The target here is a Holliday junction resolvase from Thermoplasmata, one of the enzymes that cut four-way DNA junctions, and the binder is a 64-residue minibinder. Everything below, poses and outcomes alike, was computed from predicted structures scored at the interface; nothing was measured.

Target sequence: MGKIFERELKGILNANEDVLARVTKTCDAMERMGYLRIREKPFMVVRGAGSLGVDLVAISAGLSLPIEVKSSTSDVLRFSRNEKLAIQAQEMIDDCRRVGLMPIYAFRYKRQRGDAWRIFTLDVGPLNGRLKPVYQRLPKIMPSKEGNLIMRWNDGMPLSRFIDYVVALQS
Starting binder sequence: GESRRERRRRRERRDLRENIRLAEREIFKLRTEPDPNFTPAQKRYLIKLYRNIVVGNKRFLRKV

Predicted structure:
């Protein structure tokens, strides 16, 4: 499984300096500035380590973000290619809609230089509280015309931008 | 010196212990501290999520 990228995302979100240096090495100035804003408001990150549920939980004051991590050499992930992916996504939609939490799908495109992470959510709205503005801006993983979820890397919010919004939210 | 495999195992064991500690701390906080940012339903869901994380990490820790 893609444990390397779970650790990478954890290191970014918890402002690990070695991880930040490595991932920003190929970033342009704006991407780098966005990533480095995490230093102002780092998350505490718990890894699922293969447990059922989610890959990571990012924790800050009044925020708990369940995160699924996907990595691929392709810039498109079709949930229909693996029935388990579709079932897991639907369960996450149902759970988060029921309790009003915002799930995160973080997509790492393996061939991408610079900011290789893209951030999505699922259609679990409406949401109330502090996360509403972020939820409204986050791209939702959308179904195809056949009704199956598709995650296209280029449609996602760059992680550098997501960090900027989340840090501003907590200021 | 320590081999590459031994370093990876030691790091993974350390990571698993840290995940358990953090998850148990979050469960304790959700159970004992008032928090206006979370509804009771959200707290119940998060506690269940962290309990699953604790169980899973403990299982892998015994294997590593």
């Amino acid at each position: 499984m893609g444990k390397i990228f779970e650790r990478e995302l954890k290191g970014i979100l918890n402002a690990n300096e070695d991880v930040l240096a490595r991932v920003t090495k190929t970033c342009d100035a704006m991407e780098r500035m966005g990533y480095l804003r995490i230093r102002e408001k780092p998350f505490m990150v718990v890894r699922g380590a293969g447990s059922l549920g989610v890959d990571l939980v990012a924790i800050s004051a009044g925020l708990s973000l369940p995160i699924e991590v996907k990595s691929s050499t392709s810039d498109v992930l079709r949930f229909s290619r693996n029935e388990k992916l579709a079932i897991q996504a639907q369960e996450m939609i149902d759970d988060c809609r029921r309790v009003g939490l915002m799930p995160i799908y973080a997509f790492r495109y393996k061939r991408q230089r610079g900011d290789a992470w893209r951030i999505f959510t699922l259609d679990v709205g409406p949401l109330n509280g502090r996360l509403k503005p972020v939820y409204q801006r986050l791209p939702k993983i959308m179904p195809s015309k056949e009704g199956n979820l598709i995650m296209r890397w280029n449609d996602g919010m760059p992680l550098s931008r997501f960090i900027d919004y989340v840090v501003a939210l907590q200021s | 010196g320590e081999s590459r495999r031994e370093r990876r195992r030691r790091r993974e064991r350390r990571d698993l212990r840290e995940n358990i500690r953090l998850a148990e701390r979050e469960i304790f906080k959700l159970r004992t501290e008032p928090d206006p940012n979370f509804t009771p339903a959200q707290k119940r869901y998060l506690i269940k999520l962290y309990r699953n994380i604790v169980v899973g990490n403990k299982r892998f820790l015994r294997k590593v």

The starting design lay on the target with two helices and the loop between them. In the model, helix 1 ran past the target's Arg7 and a strand holding Met44, Val46 and Arg47. Asp15 paired with Arg7, while Leu22 and Glu26 lay against the strand residues. The loop put Asn37 and Phe38 beside Gly62. Helix 2 supplied most of the greasy contact: Tyr45 and Leu46 near the target's Leu101, Leu49 and Tyr50 over Val57, Ile53 against Val46 and Gly48, and Phe60 on Ala49 and Gly50. Each mutant below was built on the running best at that point and compared with it.

The first mutant combined E12S, E26D, L46F and F60Y. The predicted binding call against the target was a loss, and a large one, so the starting design remained the running best. Glu12 had hardly met Arg7, but Glu26 had covered the target's Met44 and Ile59, Leu46 had sat on Ser64 and Leu101, and Phe60 had rested on Ala49 and Gly50. The model no longer gave a trustworthy pose, so there were no new contacts to read. Three contacting side chains changed size or polarity at once, which may have been too much, but the blame can't be divided among the four.

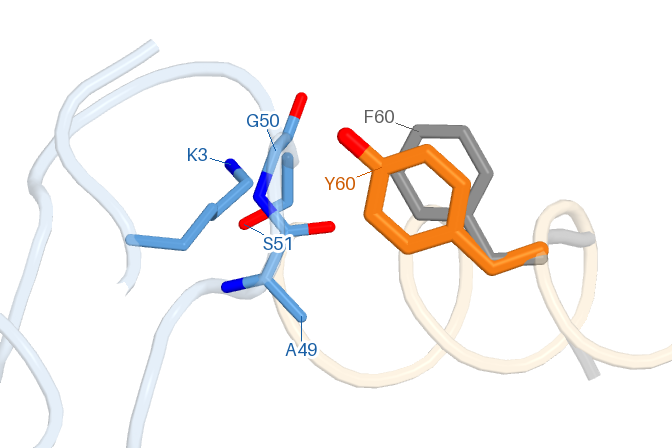
Close-up of F60Y laid onto the earlier design's pose, with the old side chain gray, the new one orange and the target's Lys3, Ala49, Gly50 and Ser51 blue. Throughout, dashed lines are the polar contacts of just the one model drawn; the description keeps to bonds found in a majority of the models.

The next mutant carried I53L, on helix 2. It was expected to raise affinity for the target, and it became the running best. Ile53 had touched the target's Val46 and Gly48; Leu53 kept Val46 but not Gly48, and binder Asn57 lost its hydrogen bond to the backbone of Gly48. On paper that is fewer contacts, so the list doesn't explain the gain. Leucine does at least keep the position greasy beside a valine.

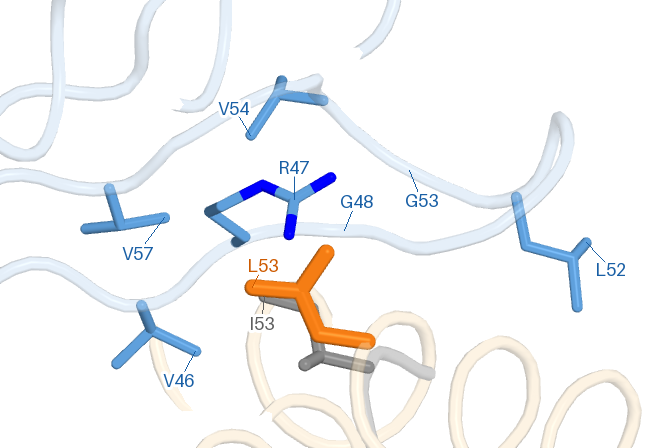
Close-up of I53L, with the target's Val46, Arg47, Gly48, Leu52, Gly53, Val54 and Val57.

Then came R59K, near the end of helix 2. Relative to the running best, predicted binding held unchanged, and the substitution was not carried forward. Arg59 had only grazed the target's Gly50 and Ser51, and Lys59 made no lasting contact at all. Both side chains are long and positively charged, and so little rested on this one that the swap plausibly had nothing to disturb.

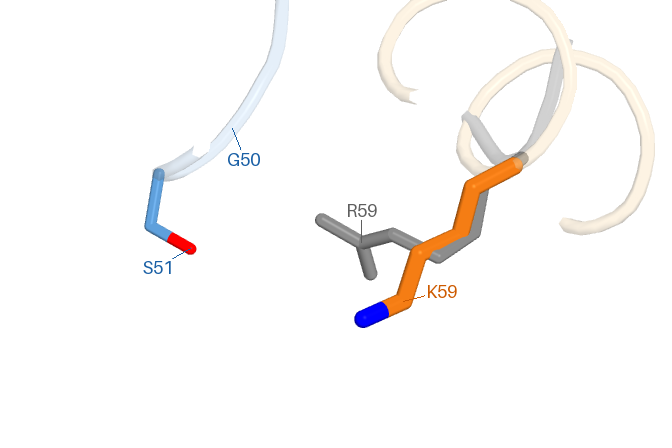
Close-up of R59K, with the target's Gly50 and Ser51.

L46N changed the middle of helix 2. The annotation would read "probably a worse binder", by a wide margin, and the running best stood. Leu46 had been in contact with the target's Ser64 and Leu101. With Asn46 the model lost any dependable pose. Asparagine is polar and gives Leu101 much less greasy surface, which is the likely reason, since this was the only change.

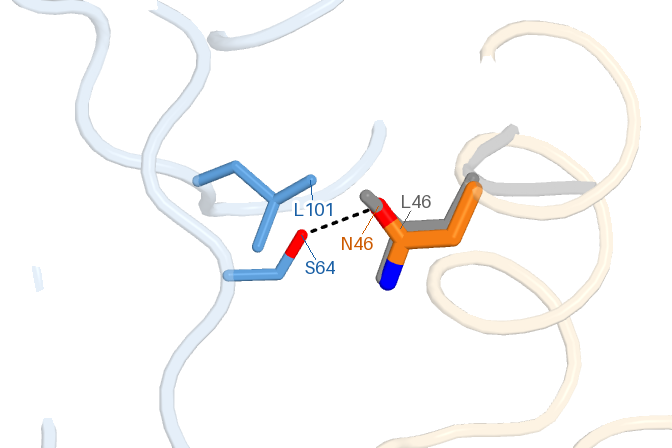
Close-up of L46N, with the target's Ser64 and Leu101.

D15E, on helix 1, was tried next. With it, the binder was predicted to bind more tightly, and this version became the running best. Asp15 had made a salt bridge with the target's Arg7. Glu15 kept that one and added a second, to Arg47. Glutamate has the same charge on a longer side chain, and the extra reach probably let it serve both arginines.

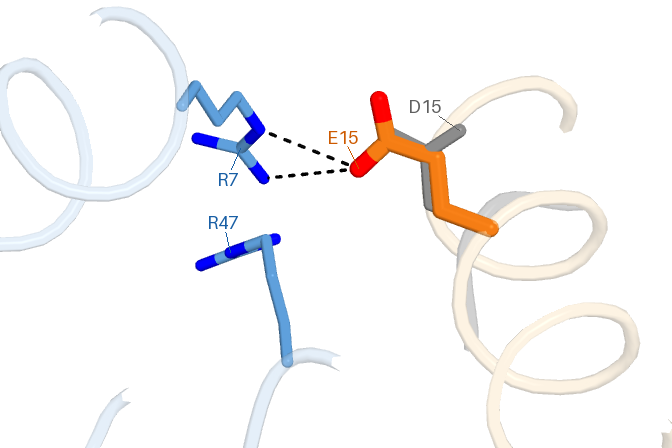
Close-up of D15E, with the target's Arg7 and Arg47.

R11F sat one turn earlier on helix 1. It was likely a wash, and the running best did not change. Arg11 had no steady contact with the target, and Phe11 merely brushed Arg7. Removing a positive charge near an arginine might sound helpful, but the new ring found little to rest on, which fits the flat result.

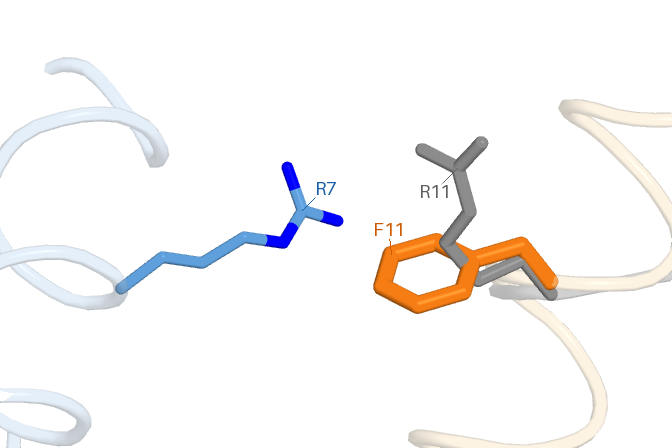
Close-up of R11F, with the target's Arg7.

N37Y moved to the loop between the helices. The predicted binding call was no change, so Asn37 stayed in the running best. Asn37 had rested on the target's Gly62, and Tyr37 did the same. Next to it, binder Phe38 lost its contact with Ser64. The larger aromatic gained no new partner here, and that small loss may have offset whatever its size offered.

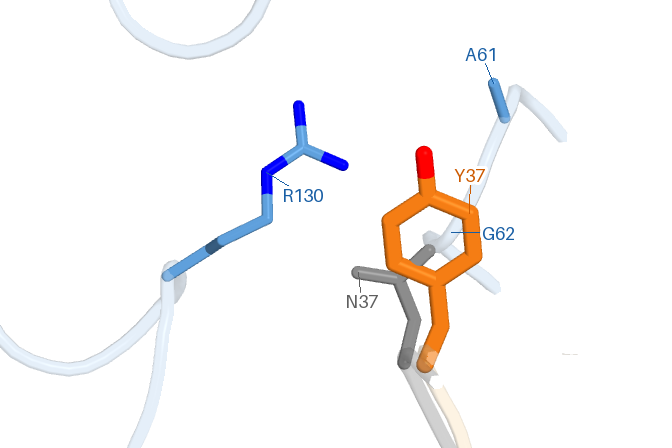
Close-up of N37Y, with the target's Ala61, Gly62 and Arg130.

G56K replaced a glycine on helix 2. It was expected to lower affinity for the target, and by a lot, so it was dropped. The contacts at the site hardly moved: Gly56 and Lys56 both only skimmed the target's Ala49 and Leu52, though neighboring Val55 lost its hold on Leu52. That is too little to account for such a large drop. A long charged side chain may simply not fit where there had been none, but that is a guess from size alone.

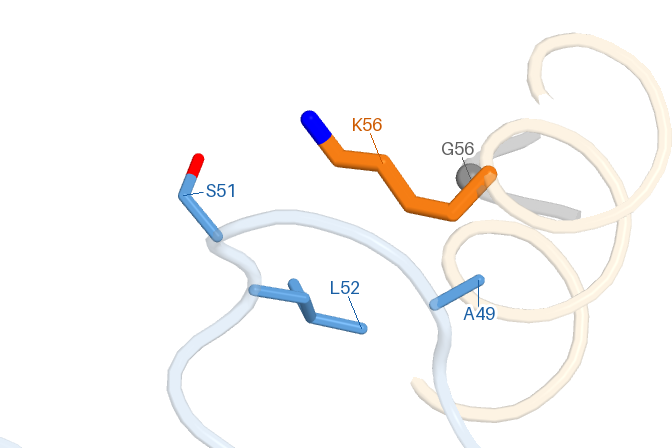
Close-up of G56K, with the target's Ala49, Ser51 and Leu52.

Another mutant combined N19E, N37R, L49Y and N57L. Relative to the running best, predicted binding deteriorated badly, and none of the four was kept. Asn19 and Asn57 had each hydrogen-bonded to the backbone of the target's Arg47, Leu49 had covered Val54 and Val57, and Asn37 had touched Gly62. The prediction no longer offered a pose worth reading. N57L removed a side chain able to hydrogen-bond and L49Y put a bulkier one in a greasy spot, so either could have hurt, but the substitutions weren't separated.

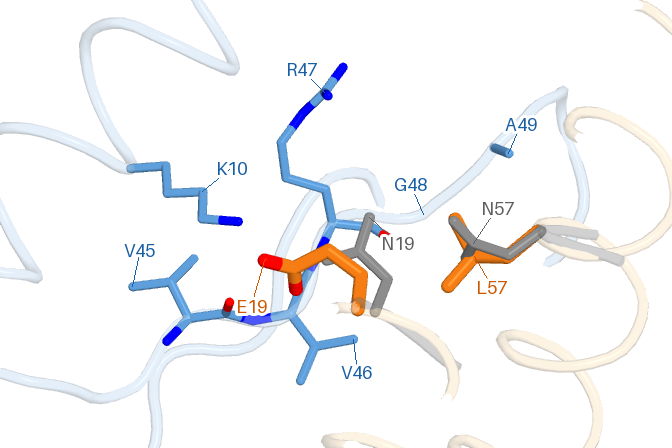
Close-up of N19E and N57L laid onto the earlier design's pose, with the target's Lys10, Val45, Val46, Arg47, Gly48 and Ala49.

N37F returned to the loop. It was probably a neutral change, and the running best kept Asn37. Phe37 still rested on the target's Gly62, and Phe38 again lost Ser64, just as with tyrosine. A ring at 37, with or without its hydroxyl, seemed to gain nothing in this background.

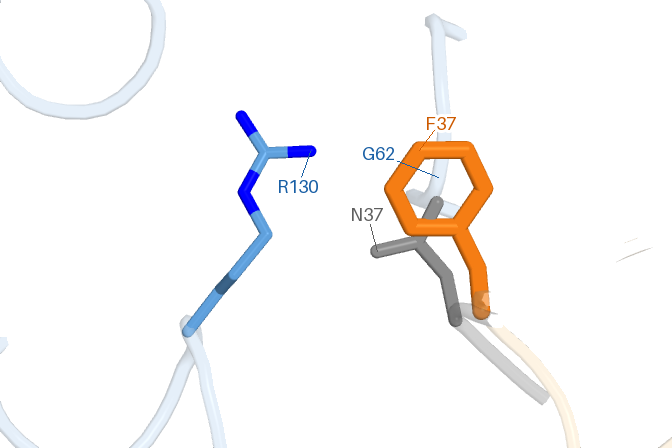
Close-up of N37F, with the target's Gly62 and Arg130.

N19D came next, on helix 1. The binder was predicted to bind as before, and Asn19 was retained. Asp19 kept the contact and backbone hydrogen bond to the target's Arg47 and added a salt bridge with Lys10, while Asn57 picked up a hydrogen bond to the backbone of Ala49. Against that, Glu15 lost its salt bridge with Arg47, Leu22 lost Val46 and Phe38 lost Leu63. The new charge pair was probably paid for by those losses.

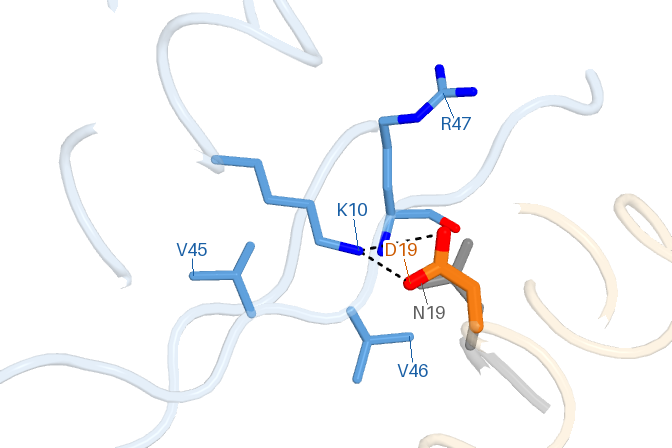
Close-up of N19D, with the target's Lys10, Val45, Val46 and Arg47.

The following mutant combined E26I, N37Y, F38S and Y50L. It was likely an improvement, and all four substitutions entered the running best. Ile26 still covered the target's Met44 and Ile59, now without a charge. Tyr37 reached Ala61 and Arg130 as well as Gly62, and hydrogen-bonded to Arg130. Ser38 kept only a faint touch on Gly62, where Phe38 had also met Leu63 and Ser64. Leu50 held Val57 and gained Val46, but gave up Tyr50's contact with Ile59 and its hydrogen bond to Ser64. Elsewhere Asn19 gained a hydrogen bond to Lys10, Ala23 met Val46 and Ala41 met Val99, while Leu22 lost Met44 and Gln42 lost Val99. Better greasy matching on the strands is a plausible reason, but the gain belongs to the set; N37Y alone had been neutral.

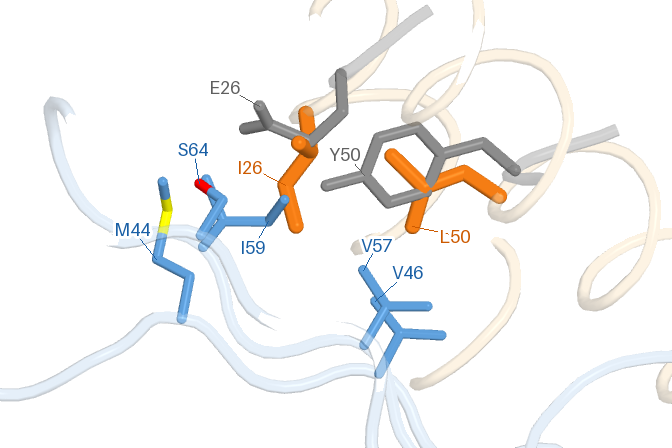
Close-up of Y50L and E26I, with the target's Met44, Val46, Val57, Ile59 and Ser64.

K48Y was on helix 2. The predicted binding call was no change, and Lys48 stayed. Neither Lys48 nor Tyr48 made a steady contact with the target, so there was probably little for the swap to alter.

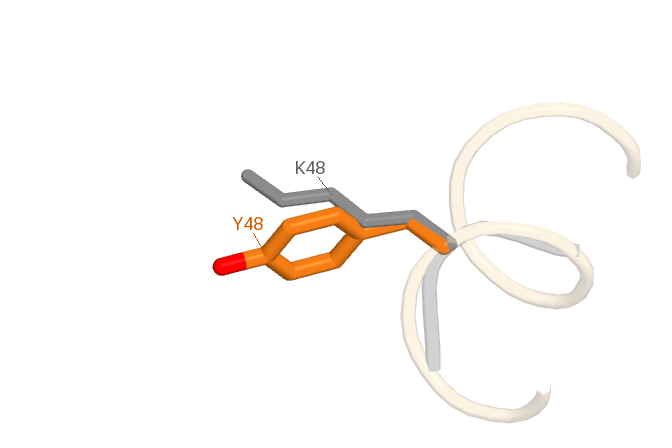
Close-up of K48Y, where no target residue is close enough to be drawn.

N52L, also on helix 2, was expected to leave affinity for the target intact, and was not adopted. Asn52 had just grazed the target's Leu52. The new leucine settled on the target's Gly53 instead, while binder Leu53 lost that same glycine. One contact seems to have replaced another.

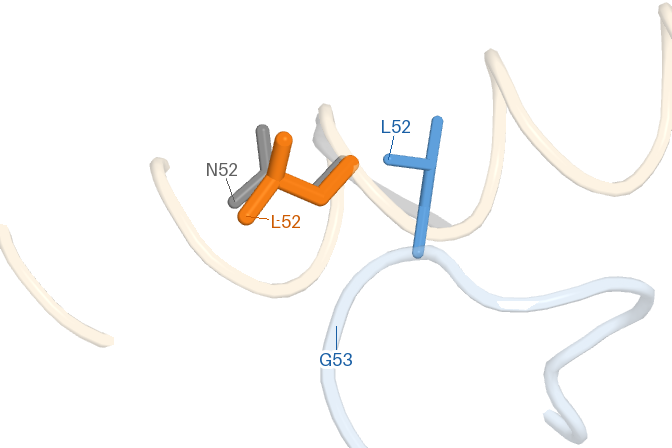
Close-up of N52L, with the target's Leu52 and Gly53.

Y37F tested the loop tyrosine now in the running best. Relative to that design, predicted binding persisted unchanged, and Tyr37 remained. Phe37 kept the target's Ala61, Gly62 and Arg130 but had no hydroxyl to hydrogen-bond with Arg130, and Leu53 lost Gly53. The ring's contacts probably matter more here than that one hydrogen bond.

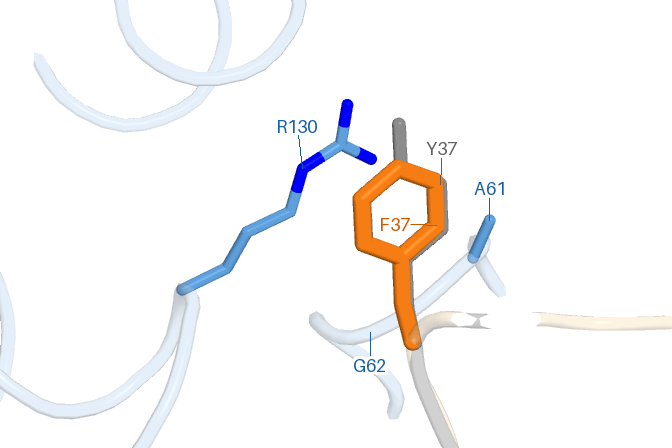
Close-up of Y37F, with the target's Ala61, Gly62 and Arg130.

K29M was on helix 1. It was probably a neutral change, and Lys29 stayed. Lys29 had scarcely met the target's Met44, whereas Met29 lay firmly against it. One more greasy contact, possibly at the edge of the site, did not shift the prediction.

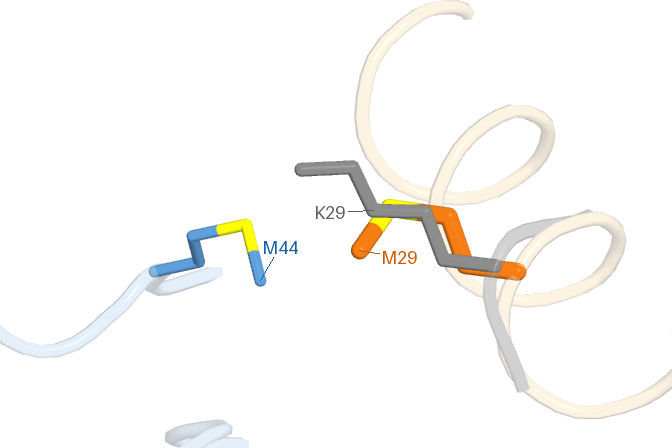
Close-up of K29M, with the target's Met44.

The overall best was therefore the design carrying D15E, E26I, N37Y, F38S, Y50L and I53L, predicted to be far better than the start.

Final binder sequence: GESRRERRRRRERRELRENIRLAERIIFKLRTEPDPYSTPAQKRYLIKLLRNLVVGNKRFLRKV

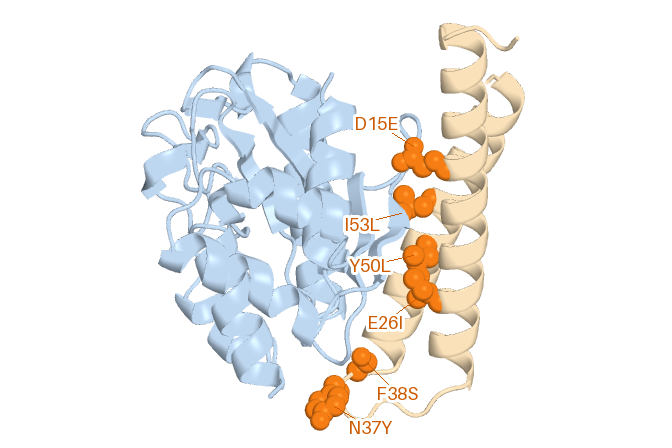
The whole final complex, target pale blue and binder pale orange, with the side chains that differ from the start as orange spheres.

So what does this target want from a binder? The predictions favor an acid at 15, with glutamate ahead of aspartate, facing the target's Arg7 and Arg47. They favor leucine at 46 against Ser64 and Leu101: asparagine there was heavily penalized alone, and phenylalanine appeared only in a failed set. Leucine also beat isoleucine at 53. Greasy residues at 26 and 50 suit the patch around Met44, Val46, Val57 and Ile59, though that support comes from one combined mutant. At 37, Asn, Tyr and Phe were close to interchangeable when tested singly. Position 19 took Asn or Asp equally well, near Lys10 and the backbone of Arg47. Keeping Leu49, Asn57 and Phe60 looks prudent, but they were changed only in groups that failed. Avoid a lysine at 56, and don't expect much from 11, 29, 48, 52 or 59, where the single swaps tried made no real difference.